# Fitting a minibinder to alanyl-tRNA synthetase

How does a helical binder cover a surface where nonpolar side chains lie among exposed backbone, hydroxyl groups and charges? Burying carbon is generally favorable, but a polar group stripped of water needs a new partner. That was the problem posed by a patch of strands and loops on alanyl-tRNA synthetase from Granulicella aggregans.

The target sequence was: MTDTRLTFTSQVTDIRLESRSGLAARWQIALEHTLFTSASSTGTLLAIAPSGARLEVPVLGVVEEDGTVWHIVDKPLTDGTEVTGTLAEFLA

The starting minibinder, 93 residues long, was: NNQYISVYEKLRPLMADVLIRMSGELSVNTQVILVEPRQKIGRIYLRVKKKYGLTEKIKRKLDKVILRILREEEKETKDKIAKEILRMILRLL

In silico complex, binder last:
């Protein structure tokens, strides 16, 4: 079995609220380094707290603005949060 | 590497920890109430860093501003969970 998904490590550098509708919110986070692009825009971020606690957060898409890739997520991750990103699995 | 640790340097990892550990317990409204003042603080910090640098004197002035922002949010919020979390954060800073 071969895992062909690309992974990378990074740190959150910024967050903004994209939208809030009823009981749901979408956040956009910027990373110091990312392999997500408009063409490969879904996957996951594993957030790792300083205490060692972990939270897996789906990446629902990206927005590219002025050279910054904003990752669309449903949980807020503030600057300084360490993450491991995994791009969605390629289809055969 | 020195003994002085600014309020911002303590707040940054602490808020990240709260949002991760308590993710399943926080409503969207509570998350917004916590993130908004945190982002305001981050913008002020970056602006001051760029304009003046971060000498110990500047960090101490920023500490007072940051604590004021957090205390005001703790007093003003009507979200009981956000209020309790802000109280806990203030005790740890």

Every structure and outcome here was predicted by a model, and none was tested experimentally. All swaps were in the binder, and each mutant was built from and compared with the reference, the best design so far.

## 1. Asp17Met and Ser23Glu

In the binder's first helix, Asp17 touched target Ala49 and Pro50 and hydrogen-bonded to Ser51, including its backbone. Binder Ser23 rested against target Leu55. With both swaps applied, predicted binding was reduced.

Met17 kept only the Ala49 contact, while Glu23 added a salt bridge to target Lys75. Losing the hydrogen bonds probably outweighed that gain, although the swaps were not separated.

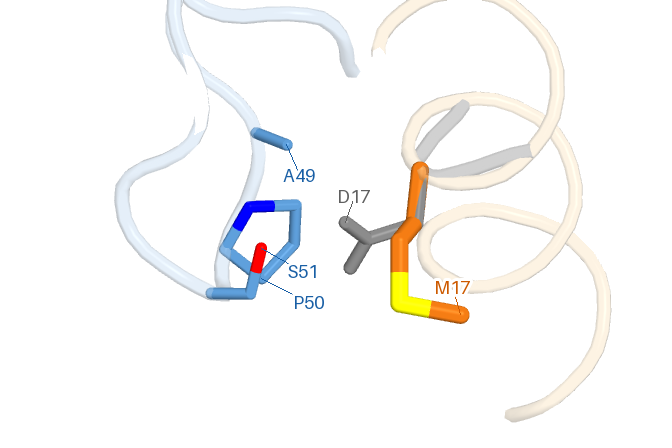
Asp17Met beside target Ala49, Pro50 and Ser51, with the old side chain gray, the new one orange and target residues blue. The close-ups each come from a single predicted structure, whose polar contacts are dashed; the description keeps to bonds found in a majority of the models.

## 2. Asp17Glu

The same aspartate, bonded to target Ser51, was now lengthened by one methylene. In silico, affinity improved over the reference, and Asp17Glu was carried forward.

Glu17 gave up target Ala49 but preserved the Ser51 hydrogen bonds. Binder Met15 and Leu19 now met target Thr78, and binder Ile20 reached target Ile48. The extra length may have let the helix settle more snugly without breaking its polar attachment.

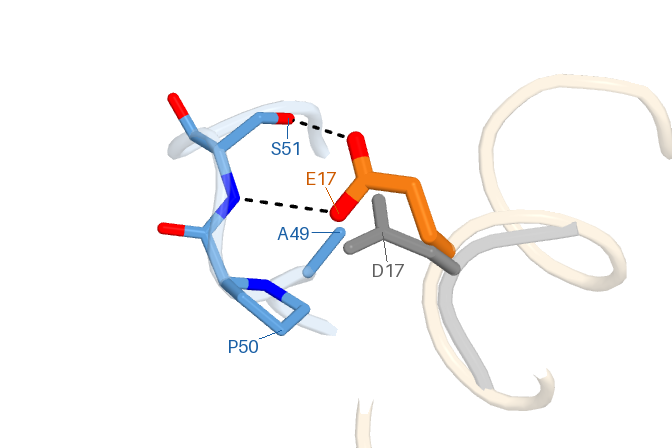
Asp17Glu beside target Ala49, Pro50 and Ser51.

## 3. Glu17Asp and Leu19Asp

Binder Glu17 held target Pro50 and Ser51, while binder Leu19 lay against target Pro76 and Thr78. Built from the reference, this mutant was predicted to be the weaker binder.

Asp19 hydrogen-bonded to target Thr78, but Asp17 lacked the bond to Ser51's backbone, and binder Arg12 lost its salt bridge to target Asp79. Undoing the earlier gain might alone have explained the decline, though taking Asp19 out of water may have added a cost.

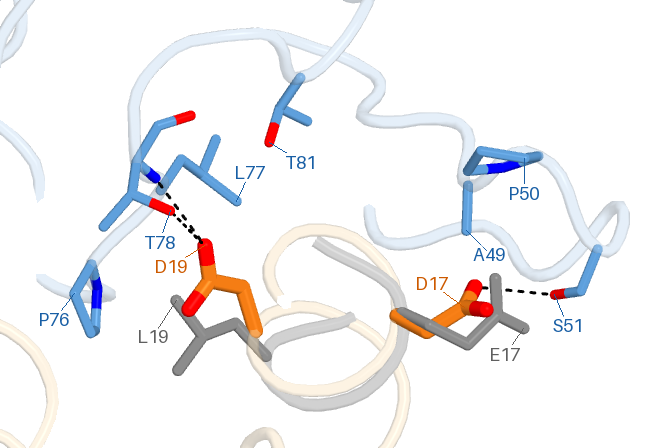
Glu17Asp and Leu19Asp with target residues including Ser51, Pro76, Leu77 and Thr78.

## 4. Arg12Gln

Binder Arg12, in the first helix, paired its positive charge with target Asp79. The Arg12Gln mutant was expected to bind about as well as the reference, and was not kept.

Gln12 touched target Gly80 instead. The salt bridge apparently contributed little, as often happens where water competes for both charges.

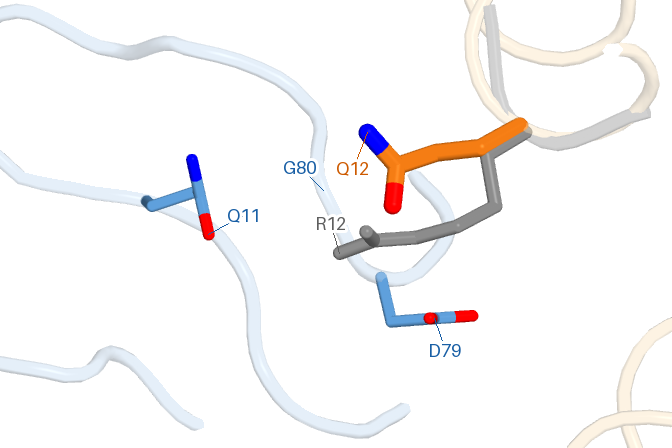
Arg12Gln near target Gln11, Asp79 and Gly80.

## 5. Gln3Asn

Gln3 sat in a binder loop, without any lasting contact with the target. When Gln3Asn was assessed, its computed binding was on par with the reference.

Asn3 likewise found no steady partner, so shortening this amide presumably left the interface alone.

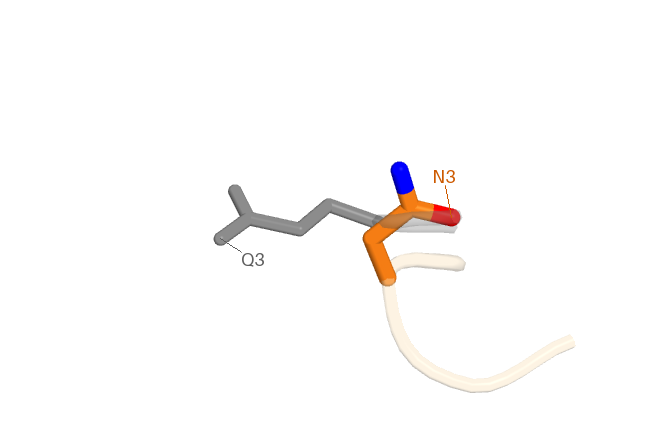
Gln3Asn, with no target residue near enough to draw.

## 6. Ser23Gln

Binder Ser23 offered a small polar side chain to target Leu55. In terms of predicted binding, Ser23Gln was neither a gain nor a loss.

Gln23 retained Leu55 and extended to target Lys75. There seemed to be room for a longer side chain, but little reward for it.

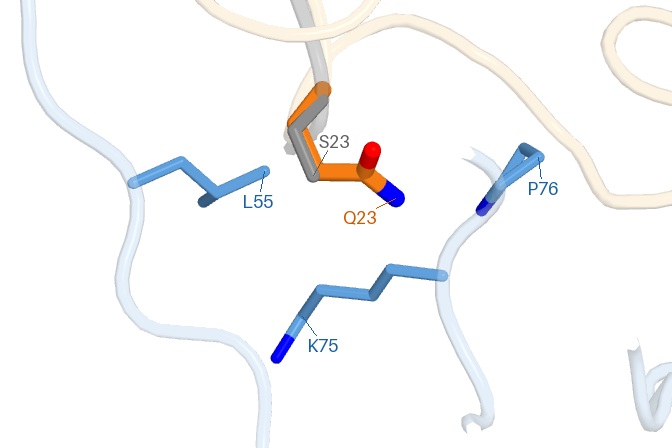
Ser23Gln beside target Leu55, Lys75 and Pro76.

## 7. Arg38Glu

In the binder's second helix, Arg38 touched target Thr78 and engaged Asp79 through a salt bridge and a backbone hydrogen bond. With Arg38Glu applied, modelled binding was maintained.

Glu38 kept only the Thr78 contact. That even a charge reversal was tolerated suggested that arginine's polar interactions brought little net benefit here.

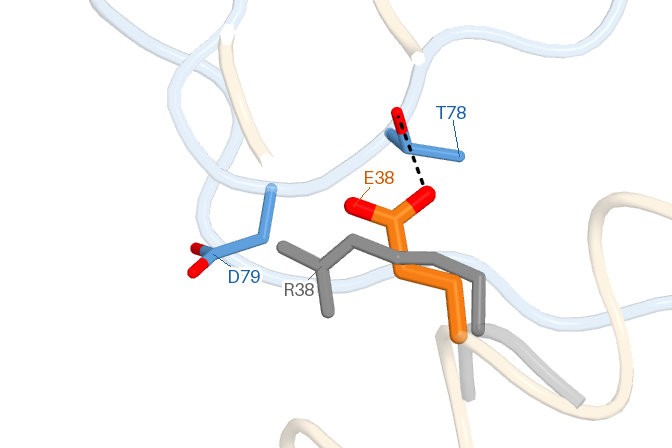
Arg38Glu beside target Thr78 and Asp79.

## 8. Asn29Gln

Binder Asn29, also in the second helix, hydrogen-bonded to target Arg20. In silico, the Asn29Gln mutant's affinity matched that of the reference.

Gln29 had no persistent partner, but binder Gln31 gained a hydrogen bond to target Trp27 as nearby packing shifted. Either the original bond mattered little or these adjustments offset its loss.

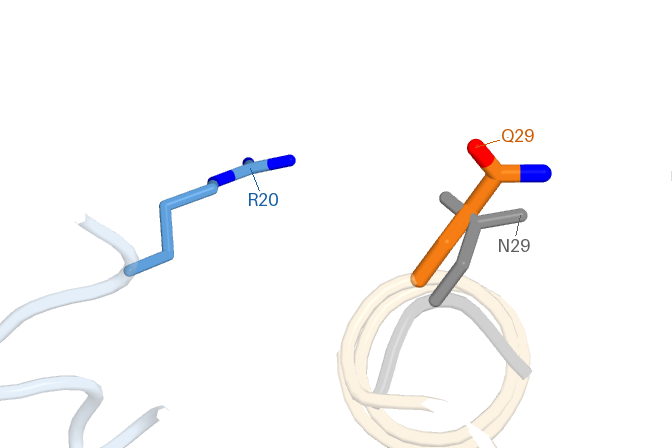
Asn29Gln near target Arg20.

## 9. Leu19Val

Back in the first helix, binder Leu19 spanned target Pro76 and Thr78. The Leu19Val mutant, made from the reference, was the weaker binder in the prediction.

Val19 touched target Pro76 and Leu77 but missed Thr78, and binder Ser23 lost target Leu55. Valine is shorter and less comfortable in a helix, so nonpolar character was probably insufficient without leucine's shape.

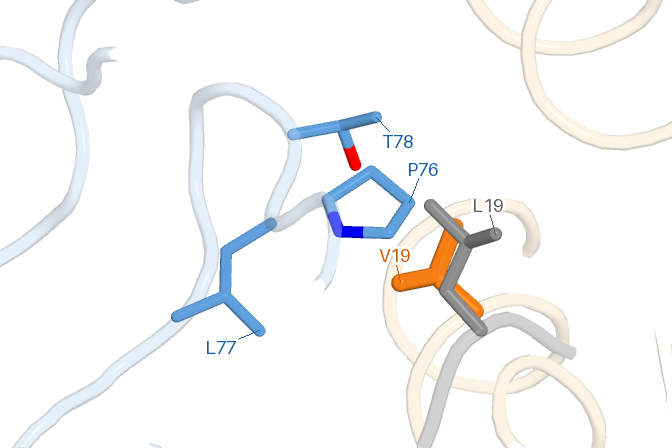
Leu19Val beside target Pro76, Leu77 and Thr78.

## 10. Arg12Lys and Pro13Leu

Binder Arg12 bridged to target Asp79, while its neighbor Pro13 only grazed target Pro50. This mutant was expected to bind about as avidly as the reference.

Lys12 lay against target Asp79 and Gly80 without a salt bridge, and Leu13 made fuller contact with Pro50. Arginine again looked dispensable, although opposing effects could have cancelled.

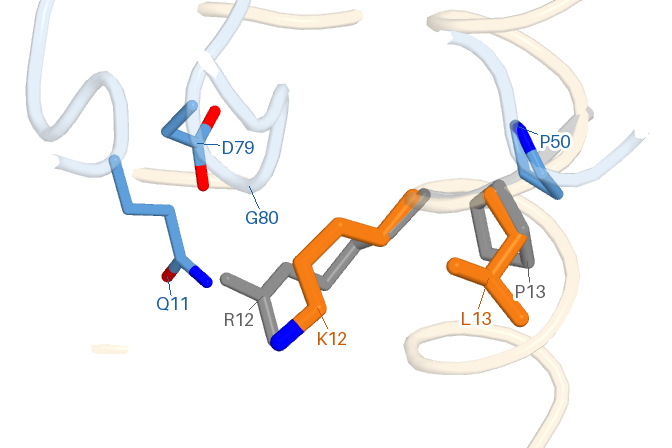
Arg12Lys and Pro13Leu with target Gln11, Pro50, Asp79 and Gly80.

## 11. Val28Asp and Gln31Leu

On the second helix, binder Val28 contacted target Arg20, Leu23, Ala24 and Ala25, and binder Gln31 met target Pro76. For computed binding, the pair was neither an advance nor a setback.

Asp28 kept the alanines and hydrogen-bonded to Ala25's backbone, while Leu31 stayed on Pro76. The new bond may have made up for lost packing.

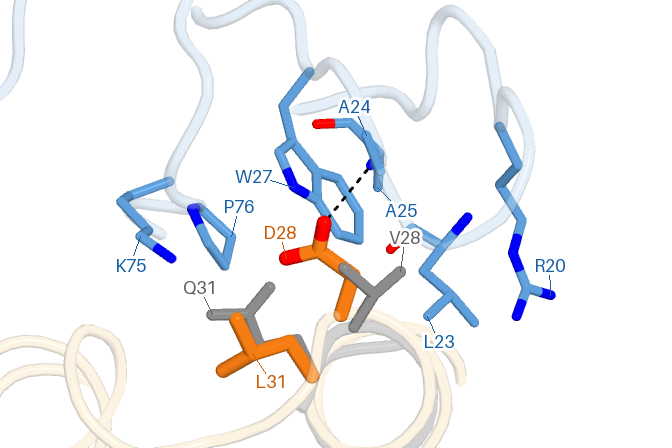
Val28Asp and Gln31Leu with target residues including Ala24, Ala25, Trp27 and Pro76.

## 12. Glu17Met and Ser23Thr

Binder Glu17 hydrogen-bonded to target Ser51, and binder Ser23 adjoined target Leu55. With these swaps applied, predicted binding was sharply reduced.

Thr23 preserved the Leu55 contact, but Met17 merely brushed target Ala49 and Ser51, and binder Ile20 lost target Ile48. Methionine was the likelier culprit, since both mutants containing it lacked the Ser51 bonds, though it was never tried alone.

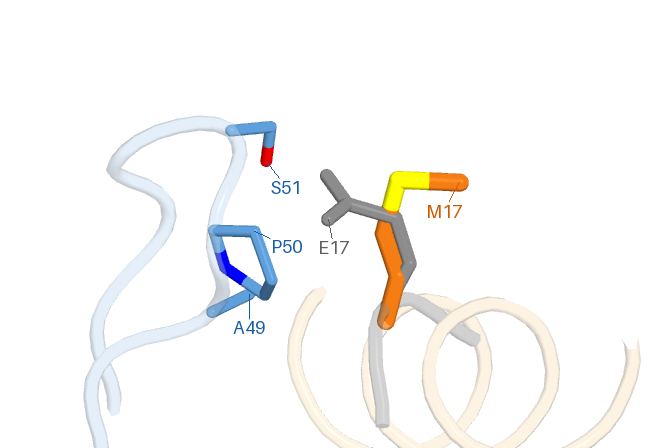
Glu17Met beside target Ala49, Pro50 and Ser51.

## 13. Glu17Phe and Arg38Glu

These swaps replaced the binder residues that bonded to target Ser51 and Asp79, respectively. In silico, affinity fell far below that of the reference.

The mutant could not be placed reliably on the target, leaving its contacts unknown. Because Arg38Glu alone had been neutral, suspicion fell on Phe17, whose bulky ring could not reproduce glutamate's hydrogen bonds.

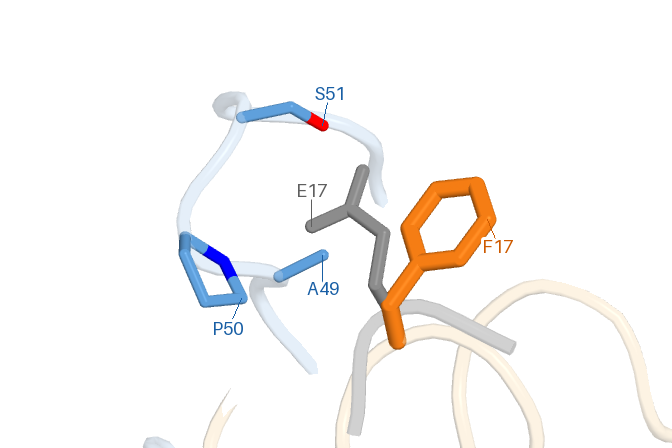
Glu17Phe, laid onto the earlier design's pose, beside target Ala49, Pro50 and Ser51.

## 14. Val35Phe

Binder Val35, in the second helix, nestled among target Ile15, Trp27 and Pro76. Built from the reference, Val35Phe was predicted to be much the weaker binder.

Phe35 exchanged Pro76 for target Arg16, and the binder's first helix lost contacts with target Thr78 and Leu55. The ring was probably too large for this space and disturbed the neighboring helix's fit.

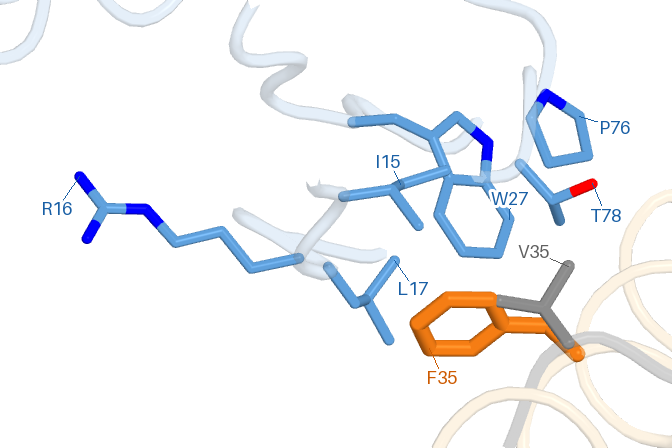
Val35Phe among target Ile15, Arg16, Leu17, Trp27, Pro76 and Thr78.

## 15. Arg38Tyr and Ile81Lys

Binder Arg38 engaged target Thr78 and Asp79, whereas Ile81, in the binder's fourth helix, had no stable target contact. This mutant was expected to bind more avidly than the reference, and both swaps were carried forward.

Tyr38 lay across Thr78 and Asp79 and hydrogen-bonded to the latter, while binder Gln31 gained a bond to target Trp27. Lys81 remained outside the interface. Tyrosine's broad ring and hydroxyl plausibly suited this loop, but neither swap was isolated, so the gain belonged to the pair.

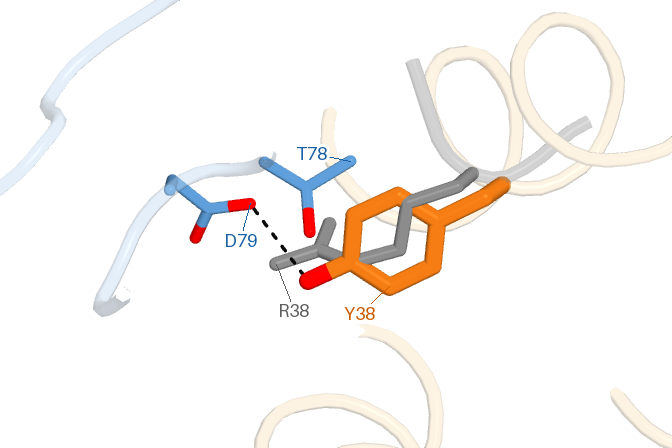
Arg38Tyr beside target Thr78 and Asp79.

## 16. Glu17Gln and Arg21Asp

Binder Glu17 still bonded to target Ser51, and one helical turn along, Arg21 leaned on target Ala53. On assessment, this mutant's modelled binding was level with the reference, which stayed in place.

Gln17 kept the Ser51 hydrogen bonds, Asp21 scarcely reached Ala53, and binder Tyr8 lost its bond to target Asp79. Reach and hydrogen bonding therefore seemed more important than charge at position 17, although the second swap could have masked an effect.

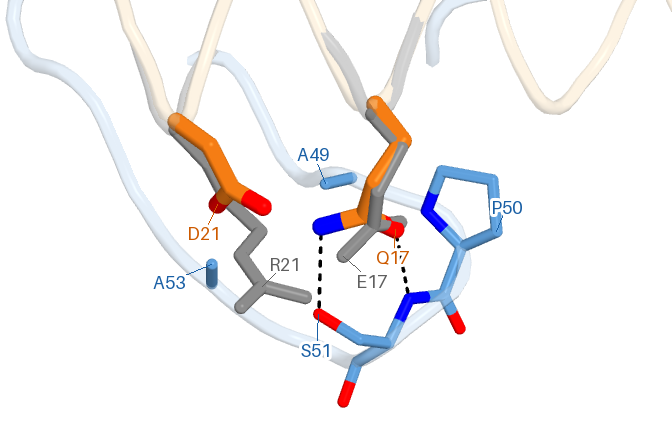
Glu17Gln and Arg21Asp with target Ala49, Pro50, Ser51 and Ala53.

## What this target wanted from a binder

The best design carried Asp17Glu, Arg38Tyr and Ile81Lys. It was predicted to bind better than the start, through a confidently modelled interface.

Its sequence was: NNQYISVYEKLRPLMAEVLIRMSGELSVNTQVILVEPYQKIGRIYLRVKKKYGLTEKIKRKLDKVILRILREEEKETKDKKAKEILRMILRLL

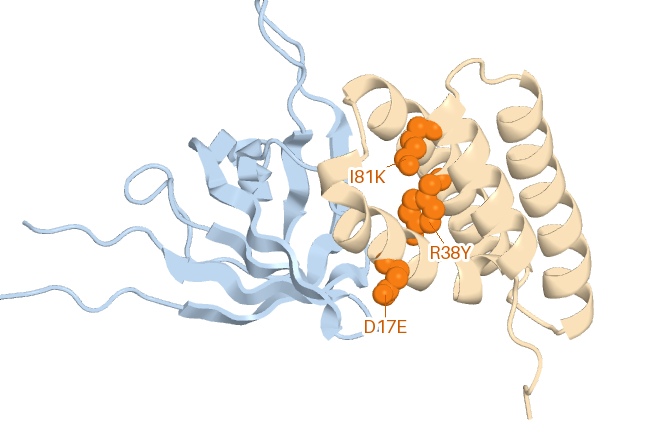
The final complex, with the target pale blue, the binder pale orange and side chains that differ from the start as orange spheres.

The predictions favored a polar side chain at binder position 17 that reached both the hydroxyl and backbone of target Ser51: glutamate, or possibly glutamine. They also favored closely fitted nonpolar residues, with binder Leu19 on target Pro76 and Thr78, and compact Val35 among target Ile15, Trp27 and Pro76. Binder Ile20, covering target Ala47 to Ala49 and Ala53 to Leu55, and binder Gln39, bonded to the backbone of target Ile15, supported the interface but were never varied. Binder Tyr38 was favored against target Thr78 and Asp79, at least alongside Ile81Lys.

Binder positions 12, 23 and 29 tolerated the single swaps tried, and salt bridges to target Asp79 appeared optional. The predictions argued against nonpolar replacements at binder position 17, a shorter side chain at 19 and a bulky ring at 35.